User: Which surface does my nanobody cover on this bacterial STAS/SEC14 domain-containing protein?

Target: MLKLLSGFDHDTVAIRASGVVTGEDYDQELLPVIEEKLKDHACIKLWYEFDEAFEGISVGTLWDDAKLGLFHLTDFYRVAFITDSRLVAGMANALAYMIPCPVKVFERSETGQALQWMKESETSETV

Starting nanobody: QVQLQESGGGLVQPGGSLRLSCAASGGTSSAFVLSWVRQAPGEGREWVSSIVGKNGKTFYADSVKGRFTIARDNVKNTLYLLMDSLKSDDTAVYYCAKIELNEGFFFEIHWGQGTQVTVSS

Computed backbone of the complex, before any changes:
Amino acid sequence: MLKLLSGFDHDTVAIRASGVVTGEDYDQELLPVIEEKLKDHACIKLWYEFDEAFEGISVGTLWDDAKLGLFHLTDFYRVAFITDSRLVAGMANALAYMIPCPVKVFERSETGQALQWMKESETSETV
Amino acid sequence: QVQLQESGGGLVQPGGSLRLSCAASGGTSSAFVLSWVRQAPGEGREWVSSIVGKNGKTFYADSVKGRFTIARDNVKNTLYLLMDSLKSDDTAVYYCAKIELNEGFFFEIHWGQGTQVTVSS
């Protein structure tokens, strides 16, 4: 299941995955919130947390083709994955090379560092 | 439709080597990652290695770094895992996975059927 988290900035979608996450969880919990946020914000942040009760994601097609094009990767300007799962972390680190915004993976013990990173801007880099 | 078929598993002695293959067929996006994932008896799935389709960048779990090599043949559309210095802890079913990323921030994950690797004396 997916649960919406509170206490984040207005431009942030924050969710926690627990137990088995299904395609219905995405369709009913995640996608409507993203769509609502994009009505009020040009770009949003994503906080995706996996707790200790997380058992896995239902295999096969998590999202169907009808959901393609509802929003774009450029609609996100920061993505944080919070996980102790070696599977999720390994795949997310590889996927980050294809996502056009900053993406970082943190362990659950690193939540404070992740919160700080989510609030930072990309204004400190030279050239 | 994407189809993934693993082969090359088997029984091998500690210190031995194996090469796993994953034949991919069907339509593919230019934005994808190919991965090896393993599942030991009574354990959850463990990520092993990934290669990014566009630029060929490789990633390895610490448990296999220096012993395993991921490679891709772009002509044959075949993914390989070269496993050297095999240990009993490497015993698992090895799955090939393809993750396609689209503009909708949707990830499609395609899994193979798995191939058994057994490392025992």
């Amino acid at each position: 299941m997916l649960k919406l988290l509170s206490g984040f900035d207005h431009d942030t979608v924050a969710i926690r995955a627990s137990g088995v996450v299904t395609g219905e969880d995405y369709d009913q919990e995640l996608l409507p919130v993203i769509e609502e946020k994009l009505k009020d914000h040009a770009c949003i942040k994503l906080w995706y947390e996996f707790d200790e009760a997380f058992e896995g994601i239902s295999v096969g097609t998590l999202w169907d083709d009808a959901k393609l094009g509802l929003f774009h990767l450029t609609d996100f300007y920061r993505v944080a994955f919070i996980t102790d799962s070696r599977l999720v972390a390994g795949m997310a680190n590889a996927l980050a090379y294809m996502i056009p915004c900053p993406v970082k993976v943190f362990e659950r013990s690193e939540t404070g560092q992740a919160l700080q990173w989510m609030k930072e801007s990309e204004t400190s880099e030279t050239v | 439709q994407v189809q993934l078929q693993e082969s090359g598993g088997g029984l091998v002695q500690p210190g031995g080597s194996l090469r796993l293959s994953c034949a991919a067929s069907g339509g593919t996006s230019s934005a994808f990652v190919l991965s090896w994932v393993r599942q030991a008896p009574g354990e959850g799935r463990e990520w092993v290695s990934s290669i990014v389709g566009k630029n060929g960048k490789t990633f390895y779990a610490d448990s296999v770094k220096g012993r395993f090599t991921i490679a891709r043949d772009n002509v044959k559309n075949t993914l390989y895992l070269l496993m050297d210095s095999l240990k009993s802890d490497d015993t698992a079913v090895y799955y090939c996975a393809k993750i396609e990323l689209n503009e909708g921030f949707f990830f499609e994950i395609h899994w193979g059927q798995g191939t058994q690797v057994t490392v025992s004396s």

Reply: A largely helical, hydrophobic one. The binder's framework, CDR1 and CDR2 cover target L87, A94, Y97 and M98, while CDR3 reaches L46, W63, L73 and F76. Numbering is sequential along each chain. All structures and binding outcomes here are computed estimates, with nothing measured.

User: Each round builds on the best design so far, the template. Binder A31 grazes target M98, and N102 rests on target L68. Could A31R+N102F give a tighter hold?

Reply: Yes, a far tighter predicted hold, making this the template. R31 lies against target L73 and M98, F102 keeps L68, and binder F105 and E108 gain hydrogen bonds to target Y26 and G60. Fuller coverage may explain it, though neither replacement is isolated.

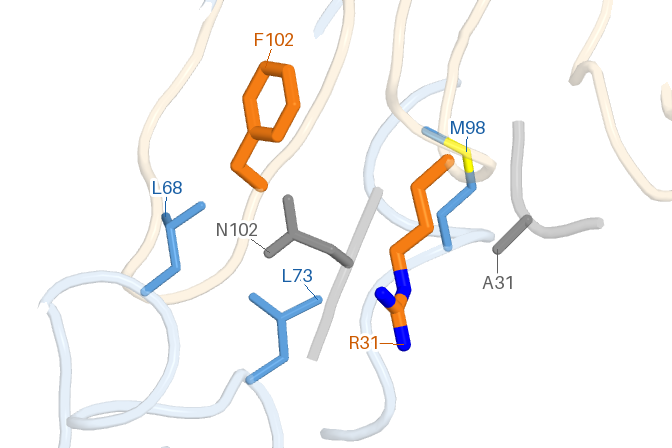
A31R+N102F by target L68, L73 and M98, with old side chains gray, new ones orange and target residues blue. Here and below, any dashes link polar atoms that lie close in one sampled model; the text counts only contacts that most of the models share.

User: Binder E103 touches target H72 and hydrogen-bonds to L73's backbone; G104 skims target L30, I34, F71, L73 and F76. Does E103Q+G104F raise, lower or preserve binding?

Reply: It lowers predicted binding. Q103 keeps those contacts and adds target L68, while F104 meets L31, L68 and F71. The loop may need glycine's flexibility, but either replacement could be responsible.

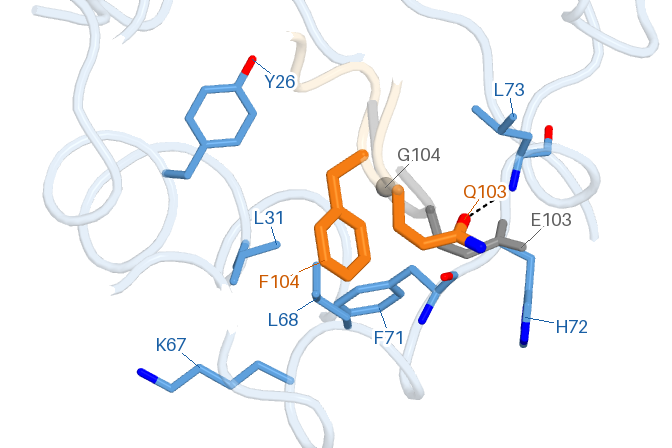
E103Q+G104F near target L31, L68, F71 and H72.

User: Binder F105 nestles among target L46, L73, F76, V79 and I99, its backbone bonded to Y26. Would binding be better or worse after F105W?

Reply: Worse, the prediction says. W105 touches target F71, L73 and F76 but loses the rest. The larger indole probably fits this hydrophobic pocket poorly.

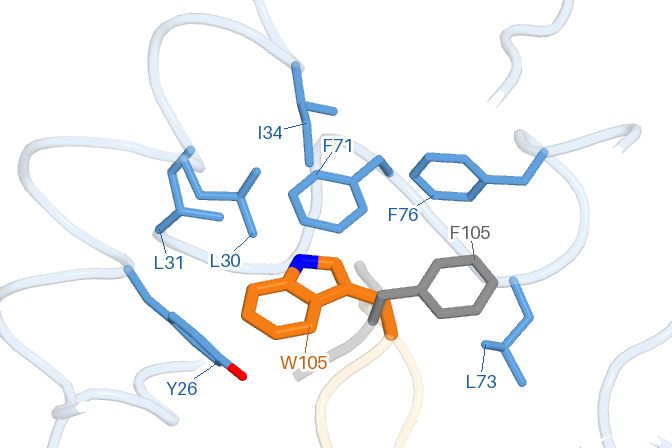
F105W near target F71, L73 and F76.

User: Back to binder G104, which only brushes the patch around target F71. True or false: G104F alone changes binding very little.

Reply: False; modelled binding deteriorates. F104 reaches target L31, K67, L68, L70 and F71, so added contact is not enough. A ring here plausibly strains the loop.

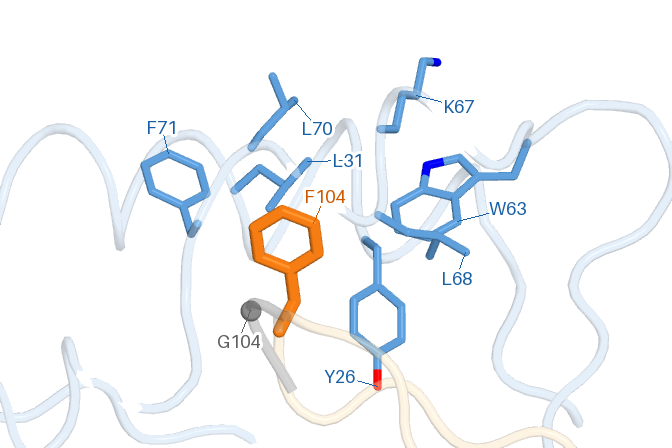
G104F near target L31, K67, L68, L70 and F71.

User: Binder I109 leans on target I57. How would binding shift with I109L?

Reply: It is expected to barely shift, and the template stays. L109 only grazes target I57 and M91, and binder E108 loses its bond to target G60, apparently at little cost.

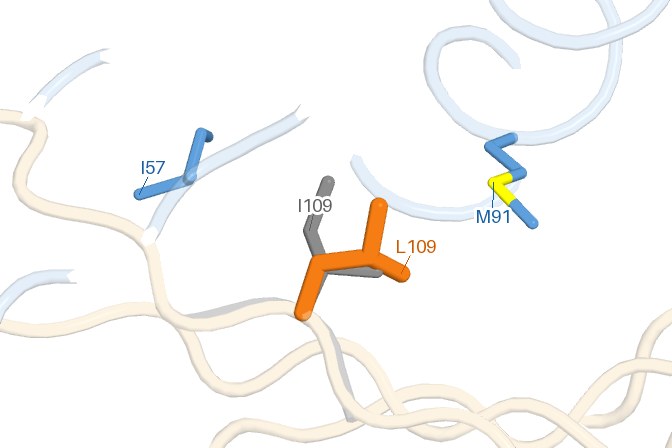
I109L beside target I57 and M91.

User: Binder K57 lies against target Y97, and G104 skims target I34 and F76. Could K57R+G104Y tighten the hold?

Reply: No, the computed hold is far looser. R57 adds a hydrogen bond to target Y97 and Y104 meets L31, I34 and F76, but binder L101 leaves target I99. Given G104F, the tyrosine is the likelier cause.

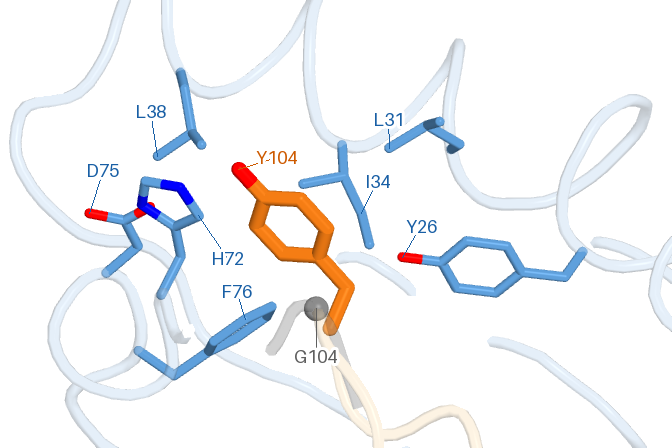
G104Y near target L31, I34 and F76.

User: Does E103R, replacing the binder glutamate at target H72 and L73, raise, lower or preserve binding?

Reply: It lowers it in the model. R103 lies on target L68 and G69 instead, and binder E108 loses its G60 bond. The longer, positive side chain seems ill suited to glutamate's place.

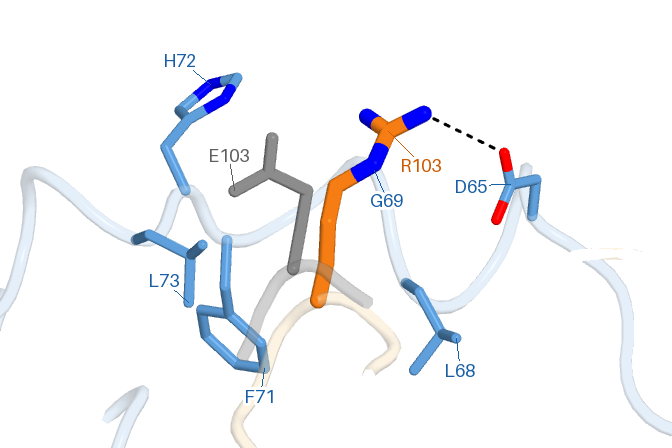
E103R near target L68, G69, H72 and L73.

User: Binder A97, at CDR3's base, hardly reaches target M91. Would the binder do better or worse after A97Y?

Reply: Worse, by prediction. Y97 contacts target L87 and M91, but binder W111 loses M91 and E108 its G60 bond. The ring may displace a useful neighbour.

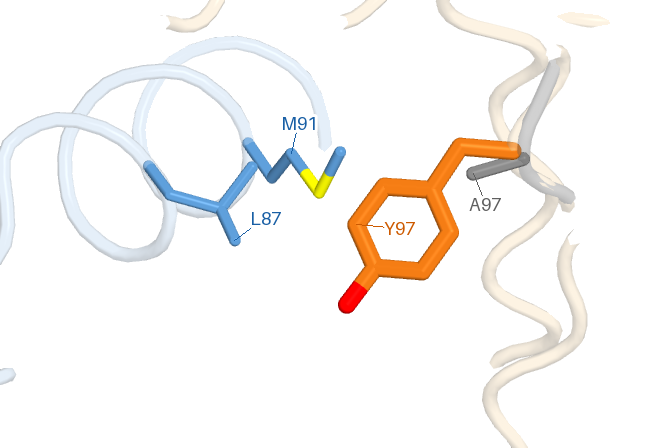
A97Y beside target L87 and M91.

User: Binder F106 touches target Y26, V59, W63 and L68, and I109 touches I57. True or false: against the template, F106R+I109E changes binding very little.

Reply: False; predicted binding improves, and both replacements join the template. R106 keeps target Y26 and W63, while E109 touches G56 and I57 and bonds to I57's backbone. Binder H110 takes over target V59 from E108, which also loses its G60 bond. Arginine against aromatic rings and the new hydrogen bond could each help.

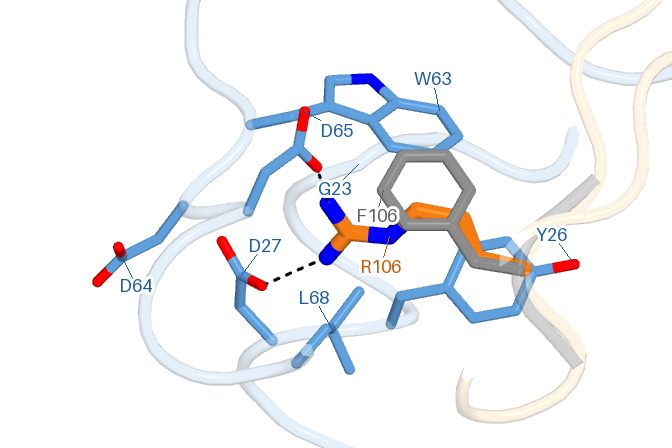
F106R near target Y26, D27 and W63.

User: Binder F59 in CDR2 covers target A94 and Y97, and E109 holds I57's backbone. How would binding shift with F59Y+E109R?

Reply: It is predicted to weaken greatly. No reliable placement emerges, so contacts cannot explain why. The charge reversal and the added hydroxyl are both suspects.

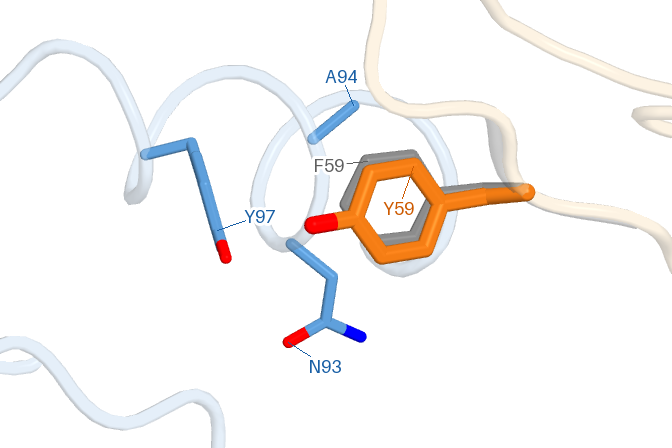
F59Y laid onto the earlier design's pose, near target N93, A94 and Y97.

User: Binder V52 in CDR2 touches target M98, and E103 meets H72 and L73. Could V52Y+E103W give a tighter hold?

Reply: No, a far looser one is predicted. The binder's position is uncertain, so crowding by either large ring is only a guess.

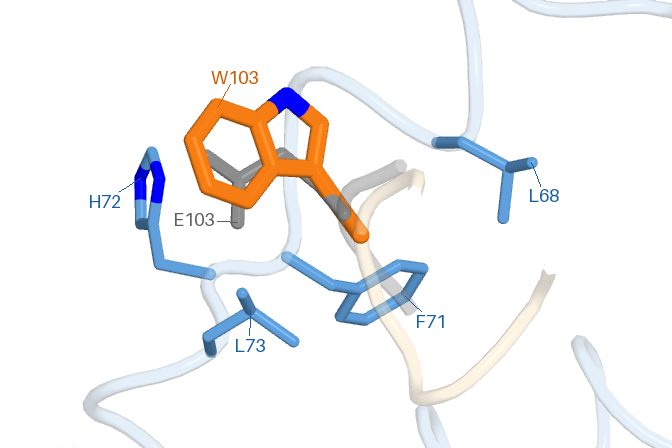
E103W superimposed on the earlier design's pose, near target F71, H72 and L73.

User: Binder R106 lies on target Y26 and W63, with E103 still at H72 and L73. Does E103Y+R106I raise, lower or preserve binding?

Reply: It sharply lowers computed binding. Y103 touches target F71 and H72 without the L73 bond; I106 keeps both aromatic partners and adds L31. Bulk at binder 103 or losing the arginine may outweigh the added hydrophobic contact.

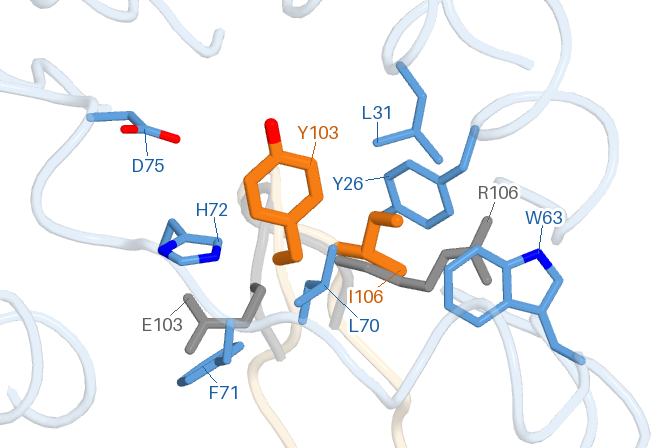
E103Y+R106I near target Y26, W63, F71 and H72.

User: Binder F107 sits among target Y48, I57, F81 and L95. Would binding be better or worse after F107I?

Reply: Better in the model, so this becomes the template. I107 keeps only target I57, but binder L101 gains target L95 and M98, and F105 gains F81. A smaller side chain perhaps lets its neighbours settle deeper.

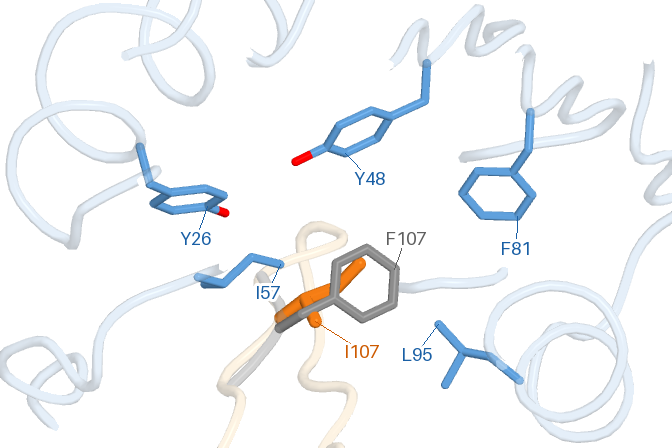
F107I near target Y48, I57, F81 and L95.

User: Binder S35 in CDR1 grazes target M91, and E103 retains H72 and L73. True or false: S35R+E103V changes binding very little.

Reply: False; predicted binding deteriorates badly, leaving no trustworthy pose to interpret. Arginine may be unwelcome beside hydrophobic target M91, but the valine could also be responsible.

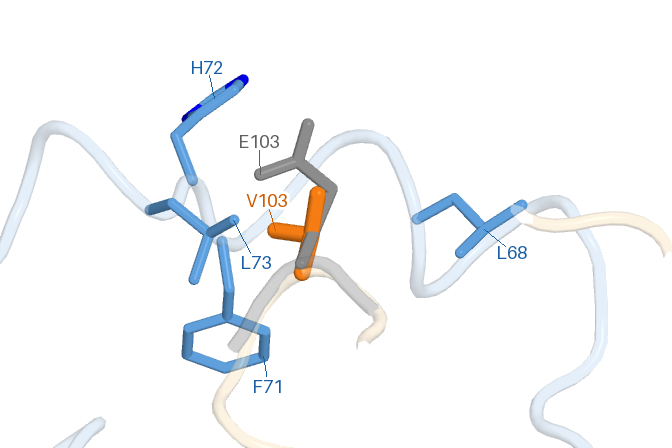
E103V laid onto the earlier design's pose, near target H72 and L73.

User: With binder K57 on target Y97, and E103 on H72 and L73, how would binding shift with K57R+E103P?

Reply: It is expected to stay about level, and the template is unchanged. P103 trades the old contacts for target F71, while binder R57 bonds to target Y97 and R31 to M98's backbone. Gains may offset losses, so the L73 bond seems dispensable here.

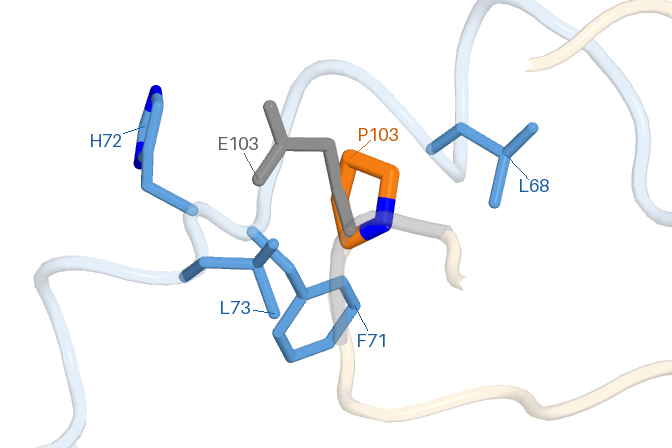
E103P beside target F71, H72 and L73.

User: Binder F59 still covers target A94 and Y97, and E103 meets H72 and L73. Could F59L+E103M tighten the hold?

Reply: No, the modelled hold is far looser, with no dependable pose. Losing the ring against target Y97 might matter, but the replacements cannot be separated.

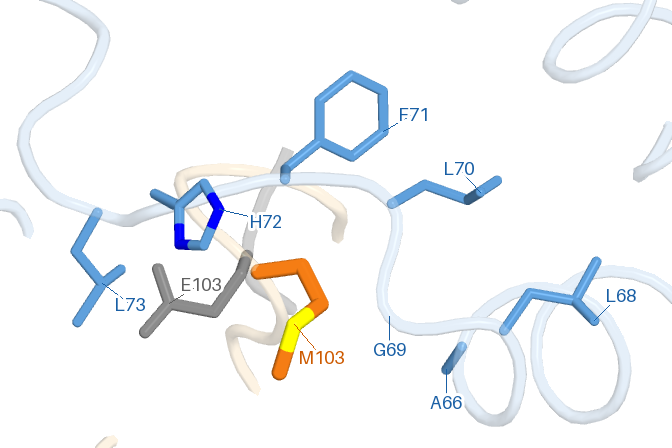
E103M near target L68, F71, H72 and L73.

User: Binder L34 in CDR1 makes no lasting target contact. Does L34M raise, lower or preserve binding?

Reply: It roughly preserves predicted binding and is not carried forward. M34 makes no lasting contact either, probably because it faces the nanobody's core.

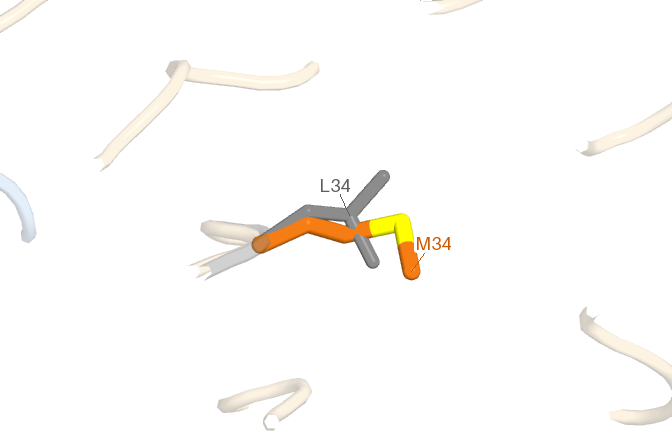
L34M, with no target residue close enough to draw.

User: Which design is best overall, and what does this target want?

Reply: The one carrying A31R+N102F+F106R+F107I+I109E, with a confidently modelled interface and far better predicted binding than the start.

Final nanobody: QVQLQESGGGLVQPGGSLRLSCAASGGTSSRFVLSWVRQAPGEGREWVSSIVGKNGKTFYADSVKGRFTIARDNVKNTLYLLMDSLKSDDTAVYYCAKIELFEGFRIEEHWGQGTQVTVSS

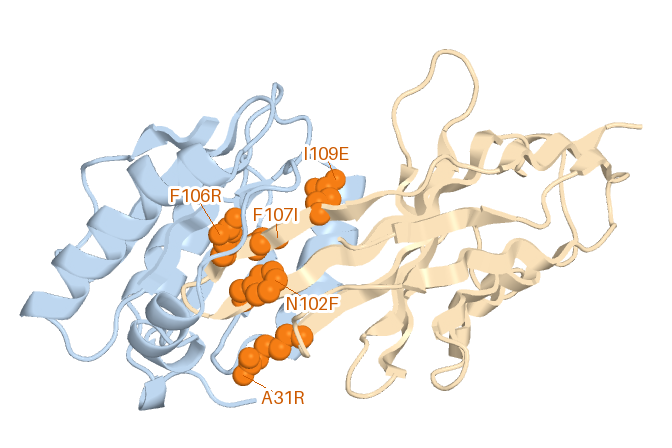
The final complex, target pale blue and binder pale orange, with side chains that differ from the start as orange spheres.

The predictions favor a hydrophobic CDR3 centre of well-matched sizes: binder L101 against target L95 and M98, glycine at 104, phenylalanine at 105 in the pocket around target F76, and isoleucine over phenylalanine at 107. Around it, they favor binder R31 with F102, and R106 by target Y26 with E109 by target I57, each supported only as a pair. Binder V37, W47, V52, F59 and W111 supply nonpolar cover for the target helix from L87 to M98.

They disfavor aromatic rings at binder 104, tryptophan at 105, tyrosine at 97 and arginine at 103. Keeping binder E103 and F59 is the cautious choice, though most of that evidence comes from paired replacements.